The target was nitrogen fixation protein NifZ from Rhodanobacteraceae.

Target sequence: MSGSPIKARLIAEIPVERVDFASGEGAAWPVIGDIVELDQGFTGPNGQPMGMVVCFNDDRSVRWAADVLDSEIELLS

Starting antibody Fv, numbered sequentially along each chain: VH: EVKLLESGGGLVQPGGSQKLSCAASGFTKDIGFMSWVRQAPGKGLEWIGEIHPDIGKTNYTPSLKDKFIISRDNAKNTLYLQMSKVRSEDTALYYCARLTNSGFDYWGQGTTLTVSS VL: DIVMTQAAFSNPVTLGTSASISCRSSKSLAGLLGFSPLYWYLQKPGQSPQLLIYQLTNRASGVPDRFSSSGSGTDFTLRISRVEAEDVGVYYCAQNDDKVVTFGGGTKLEIK

Predicted structure:
């Protein structure tokens, strides 16, 4: 676990204001079922647990990045 | 081997501008932010801000955001800290560091900025 | 701004005994998947900081198991068992609140 990326699956829609980046047109937008990696965990503005997750394209370029809640992801390991 | 090397320090007059650089090498494509952290002589660590290498997003210590601009040149794997209107309290050792969910796991040796009074 | 509070000096310890370093945050820390965003760093004399503990309880690579960290809410403790001379330096706690990182003021480990 230490040093390895933490992987999860997106299981809920993410509000547009929490999408930090999406490459290109709408096809890059977050989709339920997307596999993501935890980039950075932090305390949210209302004290809630949050983290930034990144979804990669097959070539490891960033497809999208967003701030998520525990309820919006499902841990894969 | 992962390496971070800061440069661009030196002596600057109050009110002046300075641009610091951090050359990065040996990184794989890991998720994370690149940060600037400073340490005034005899004082503790102060986080300045960060940029995400792949998406360009920046975050800053709120009280410093009008004073510092962090940028990156991906072709050169180089992080920059642009400082404006420097004052004597900006005299410090300036580190670059990588921030991931595992914290600041890589640090440079730092470059010293001295603002003459 | 989140304030991270540390005493400037630890209670002095004898080599081979245990030391504790406290850190208090002005706000409760929380993080995704239960990973509290609390970190510990050591800065040995003349060196860059080095990571000791991440996400409250995880030791960084190469950090011996005599270093441990615990806490909850706003109160956090780094414990060093069997203190060695190479442990001398300043210990910083740090946190991540809404993507703004704050360090504590640092605690210098004193050896008798």

All structures and binding effects here came from computation, not experiment.

## Design 1: Heavy G32S, light G31S/L32F

Both glycines only grazed NifZ, while light Leu32 nestled among target Met50, Val68, Leu69 and Ile73. Computed binding went down sharply. Light Phe32 lacked leucine's backbone hydrogen bond to target Met50, suggesting a poor fit, although either serine could have contributed. The starting antibody remained the working design.

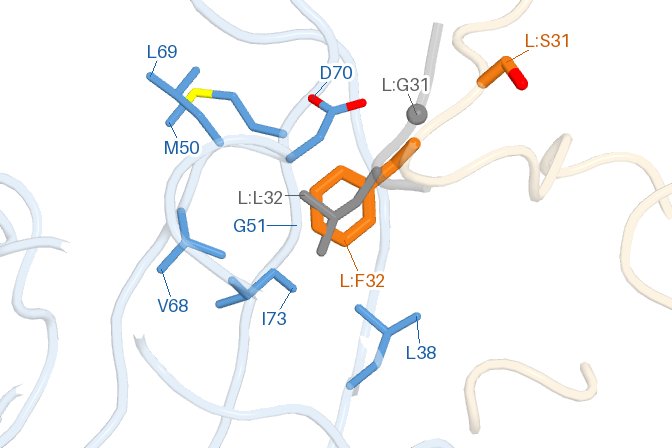
Light G31S/L32F near target Met50, Val68 and Ile73, with old side chains gray, new ones orange and target residues blue. Throughout, dashed lines are the polar contacts of just the one model drawn; the text counts only contacts that most of the models share.

## Design 2: Light Y54F

This framework tyrosine brushed target Ser2 and Gly3. Predicted binding held steady, and the edit was not kept. Phenylalanine still skimmed Ser2, so the hydroxyl probably mattered little.

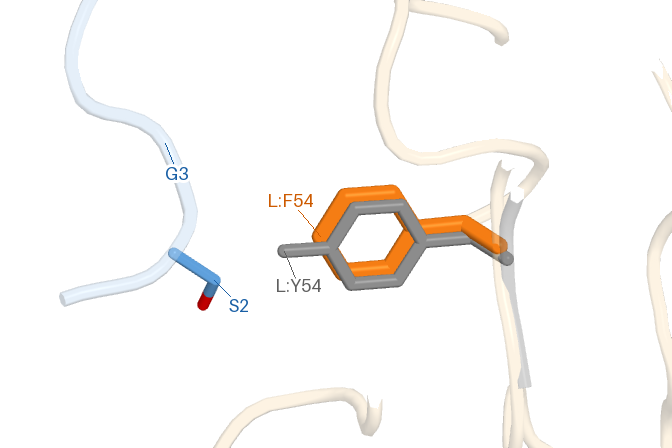
Light Y54F beside target Ser2 and Gly3.

## Design 3: Heavy T100H/N101K, light L32M

Heavy Thr100 grazed target Asp39, heavy Asn101 hydrogen-bonded to the Asp39 and Gly41 backbones, and light Leu32 occupied its hydrophobic patch. The combination was predicted to diminish binding greatly and was dropped. Methionine preserved most of leucine's contacts, whereas lysine lost both hydrogen bonds, making it a plausible but unproven cause.

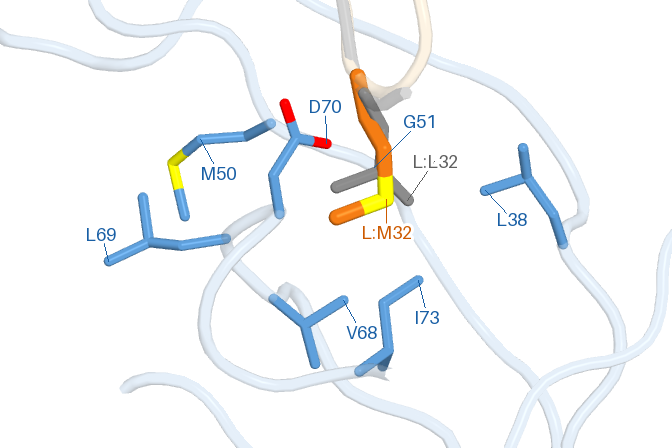
Light L32M among target Leu38, Met50, Val68 and Ile73.

## Design 4: Heavy D30P/T100N/S102Y

Heavy Asp30 and Ser102 had no lasting contacts, and Thr100 hardly reached target Asp39. These edits were predicted to boost binding, and all entered the working design. Proline rested against target Phe56, while tyrosine met Gly3 and hydrogen-bonded to the Ser4 backbone. Asparagine made only glancing contacts. Putting idle loop positions to use probably helped, though no single edit could be credited.

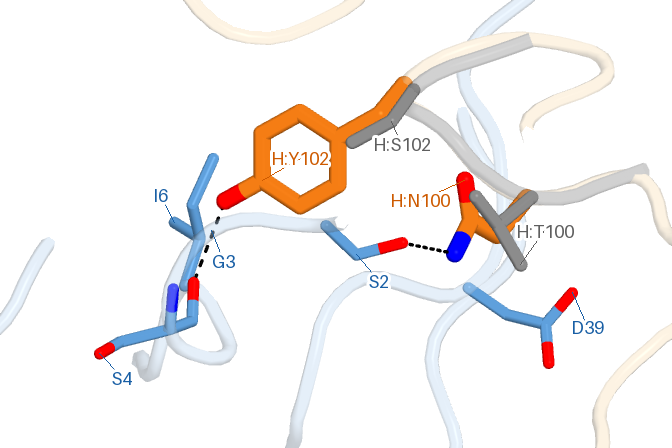
Heavy T100N/S102Y near target Gly3, Ser4 and Asp39.

## Design 5: Heavy E50Y, light L32S/L33F

Heavy Glu50 skimmed target Gln40, and both light leucines contacted target Ile73. Computed binding went down, so the edits were discarded. Light Phe33 spread across the hydrophobic patch, but Ser32 withdrew from most of it and bonded to the target Phe42 and Met50 backbones. Those bonds may have been poor compensation for burying a leucine.

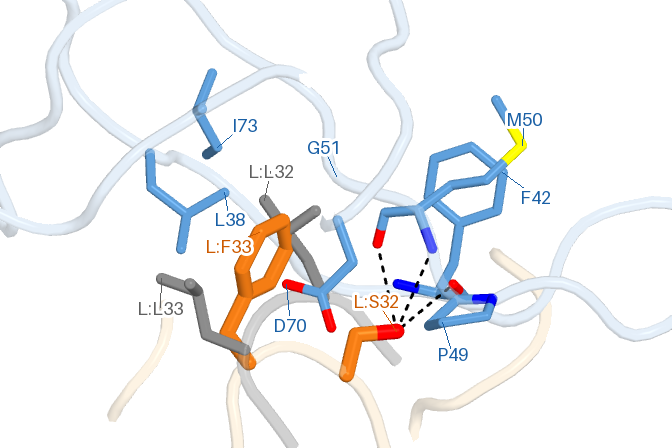
Light L32S/L33F near target Phe42, Met50 and Ile73.

## Design 6: Light F35I

Light Phe35 lay against target Ile6. Its replacement was predicted to diminish binding, and phenylalanine stayed. Isoleucine only brushed target Ile6 and Leu38, suggesting that hydrophobicity was insufficient without the ring's reach.

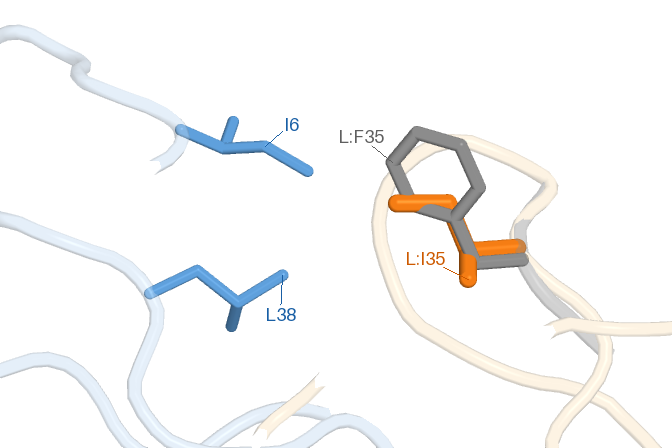
Light F35I beside target Ile6 and Leu38.

## Design 7: Heavy P30D/N100T, light D98H

Heavy Pro30 contacted target Phe56, heavy Asn100 grazed the surface, and light Asp98 shared a backbone hydrogen bond with target Thr43. Computed binding went down, leaving the working design unchanged. Histidine kept that bond and reached target Pro45, but the Phe56 contact vanished. The two reversions may have undone part of the earlier gain, although histidine's effect was not isolated.

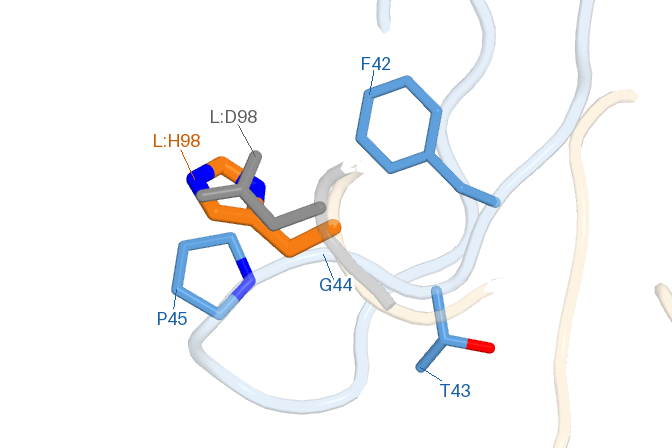
Light D98H beside target Thr43 and Pro45.

## Design 8: Heavy H52L

Heavy His52 hydrogen-bonded to target Asp39. With leucine there, computed binding went down steeply, so histidine was retained. Leucine could not form the bond and scarcely reached target Asp39 or Met52. A polar ring probably suited this acidic neighbor better.

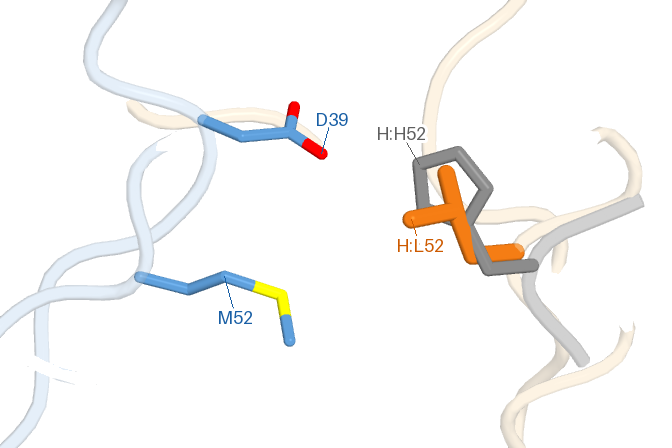
Heavy H52L near target Asp39 and Met52.

## Design 9: Heavy G32Y/E50Y/Y106S

Heavy Gly32 and Glu50 brushed target Asp39 and Gln40, respectively, and heavy Tyr106 bonded to the target Met1 backbone. The set was predicted to diminish binding and was not adopted. Neither new tyrosine gained a firm contact and serine lost Met1, so the added bulk apparently offered little in return.

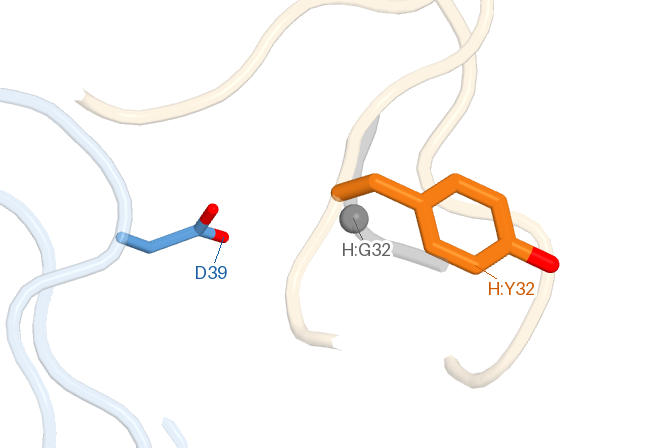
Heavy G32Y beside target Asp39.

## Design 10: Light L29A/P37R/K99Y

Light Leu29 skimmed target Thr43, light Pro37 leaned on target Phe42, and light Lys99 formed salt bridges with target Asp20 and Asp67. Computed binding went down, and the edits were set aside. Arginine hydrogen-bonded to Thr43 and tyrosine to Asp67, but a neutral ring probably could not replace a positive charge between two carboxylates.

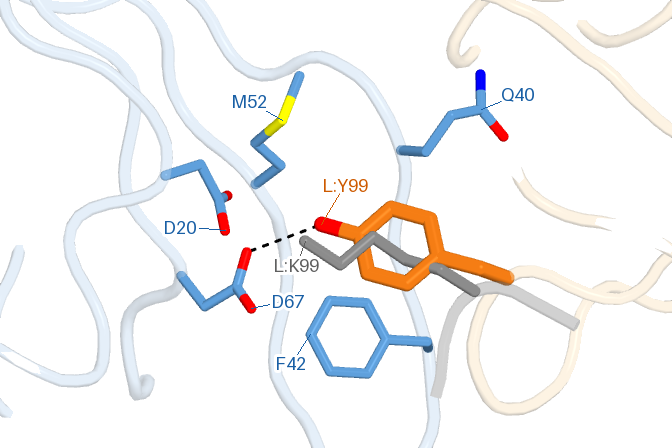
Light K99Y near target Asp20, Phe42 and Asp67.

## Design 11: Heavy G32S/F33L/Y102I

Heavy Gly32 grazed target Asp39, the phenylalanine covered Asp39, Gln40 and Met52, and the tyrosine engaged Gly3 and Ser4. These changes were predicted to diminish binding severely and were rejected. Leucine held only Gln40, while serine and isoleucine made no firm contacts. Losing the broad face of heavy Phe33 was one likely factor.

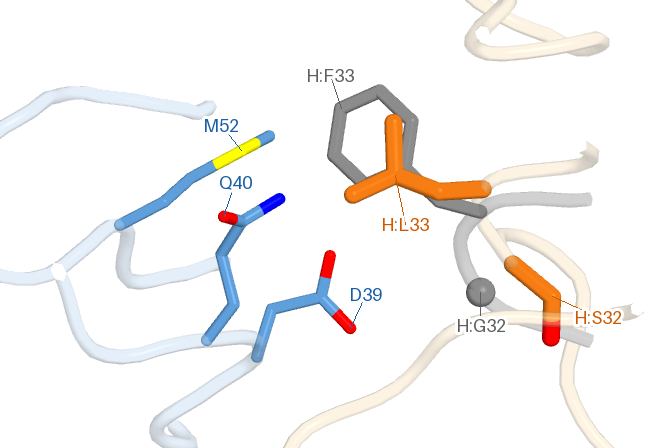
Heavy G32S/F33L near target Asp39, Gln40 and Met52.

## Design 12: Heavy L99D

Heavy Leu99 made marginal contact with target Gln40. Computed binding was essentially unchanged, and leucine stayed. Aspartate was similarly peripheral. Target Gln40 gained a hydrogen bond with heavy Glu50 and lost one with light Asn96, perhaps an even trade.

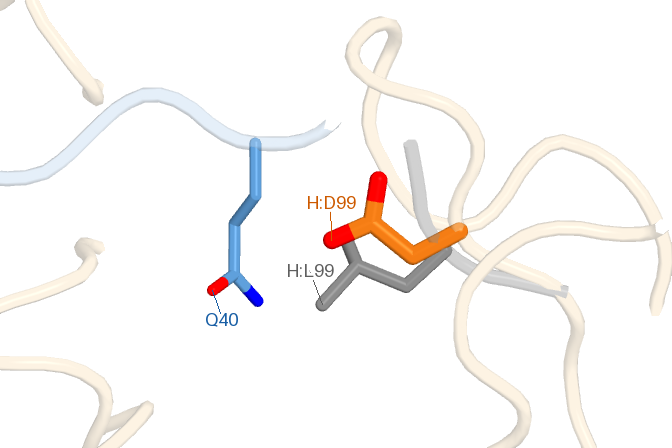
Heavy L99D beside target Gln40.

## Design 13: Heavy Y102T

Heavy Tyr102 rested on target Gly3 and bonded to the Ser4 backbone. Predicted binding stayed about level, and tyrosine was kept. Threonine merely brushed target Ser2 and Gly3, implying that the tyrosine contacts were dispensable and that design 4 may have owed more to its other edits.

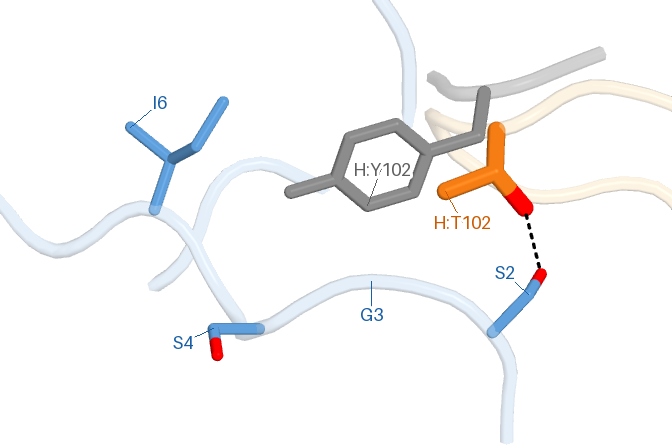
Heavy Y102T near target Ser2, Gly3 and Ser4.

## Design 14: Heavy N101V, light F35I/N96T

Heavy Asn101 contacted target Leu38 and Asp39, light Phe35 met target Ile6, and light Asn96 hydrogen-bonded to target Gln40 and Thr43. Computed binding went down, and nothing was carried forward. Valine kept the Asp39 backbone bond and reached Ile6, but threonine lost both bonds. Because F35I was already unfavorable alone, the result said little about valine.

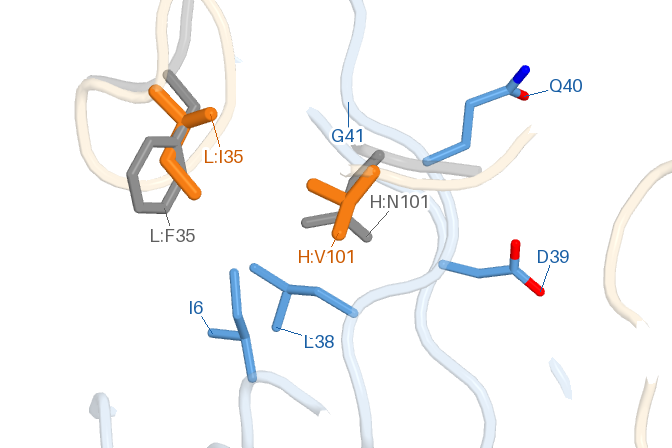
Heavy N101V and light F35I near target Ile6, Leu38 and Asp39.

## Design 15: Heavy Y102V, light L32R/D98F

Heavy Tyr102 engaged target Gly3 and Ser4, light Leu32 filled the hydrophobic patch, and light Asp98 bonded to target Thr43. Together, the edits were predicted to diminish binding greatly and were discarded. The antibody shifted, with valine against target Ser2, phenylalanine against Thr43, and arginine turned toward Phe42, Thr43 and Pro49. The patch probably could not accommodate arginine's charge.

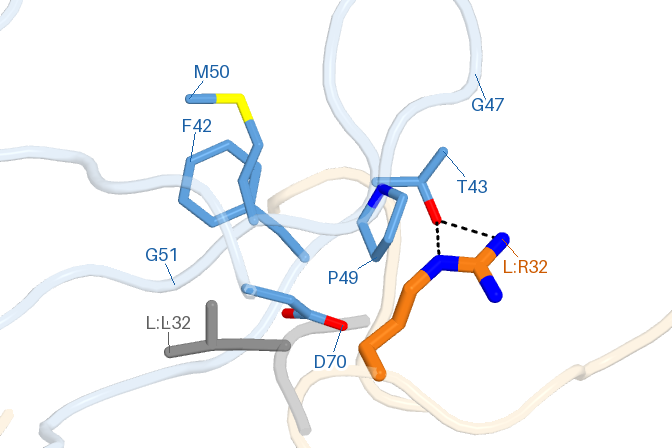
Light L32R near target Phe42, Thr43 and Pro49.

## Design 16: Heavy F33W, light A30N/S61Y

Heavy Phe33 covered target Asp39, Gln40 and Met52, light Ala30 bonded through its backbone to target Thr43, and light Ser61 touched target Met1. Computed binding went down, so the working design stood. Tryptophan hydrogen-bonded to Asp39, but heavy His52 and Asn101 lost their bonds to it, and both new light residues made only faint contacts. The larger side chains may have disturbed a close fit.

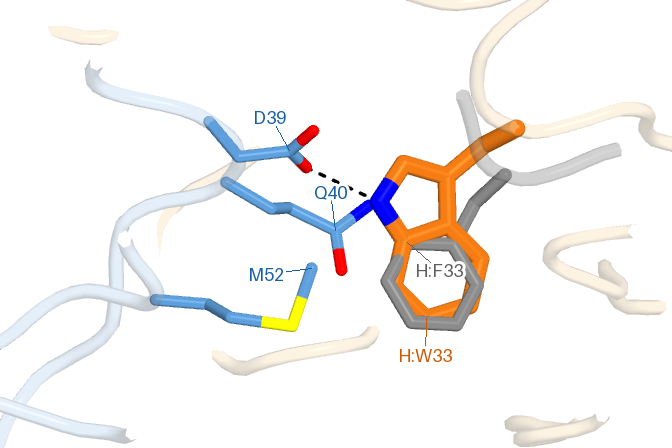
Heavy F33W beside target Asp39, Gln40 and Met52.

## Design 17: Heavy N101I

Heavy Asn101 lay against target Leu38 and shared a backbone hydrogen bond with Asp39. The edit was predicted to boost binding and joined the working design. Isoleucine preserved both contacts and added packing against target Ile6, Asp39 and Gln40. Better hydrophobic burial probably explained the gain. Heavy His52 lost its Asp39 bond here too, so that bond alone was unlikely to explain design 8.

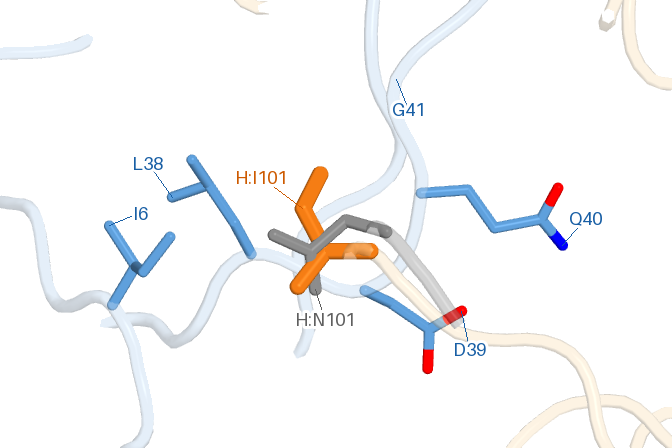
Heavy N101I among target Ile6, Leu38, Asp39 and Gln40.

## What the predictions favored

The best design overall carried heavy D30P/T100N/N101I/S102Y and an unchanged light chain: VH: EVKLLESGGGLVQPGGSQKLSCAASGFTKPIGFMSWVRQAPGKGLEWIGEIHPDIGKTNYTPSLKDKFIISRDNAKNTLYLQMSKVRSEDTALYYCARLNIYGFDYWGQGTTLTVSS VL: DIVMTQAAFSNPVTLGTSASISCRSSKSLAGLLGFSPLYWYLQKPGQSPQLLIYQLTNRASGVPDRFSSSGSGTDFTLRISRVEAEDVGVYYCAQNDDKVVTFGGGTKLEIK

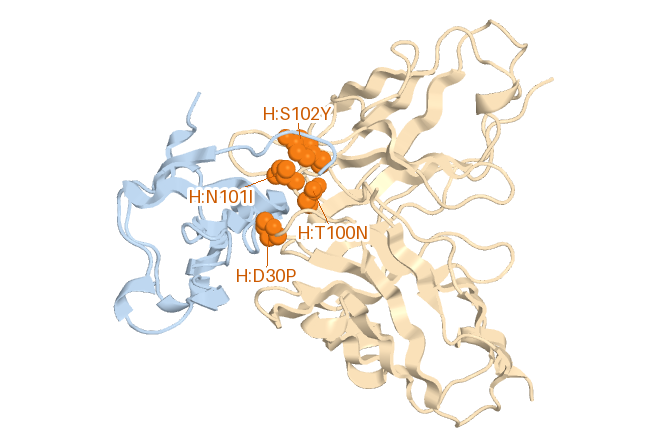
The final complex, with NifZ pale blue, the antibody pale orange and side chains that differ from the start as orange spheres.

The predictions favored hydrophobic side chains of particular shapes: isoleucine at heavy 101 and phenylalanine at light 35 beside target Ile6 and Leu38. Combined edits gave less direct support for light Leu32 in the Met50–Ile73 patch, heavy Phe33 over target Gln40 and Met52, and heavy Pro30 against target Phe56.

The favored polar residues were heavy His52 near target Asp39 and, less certainly, light Lys99 between target Asp20 and Asp67. Light Ala30, Asn96 and Asp98 held target Thr43 through backbone bonds, and heavy Lys57, never edited, paired with target Asp20.

Light 54 and heavy 99 and 102 each tolerated a substitution. Elsewhere, the predictions argued against trading the rings at heavy 33, heavy 52 or light 35 for aliphatic side chains, putting polarity or charge at light 32, and adding bulk at the expense of backbone hydrogen bonds or salt bridges.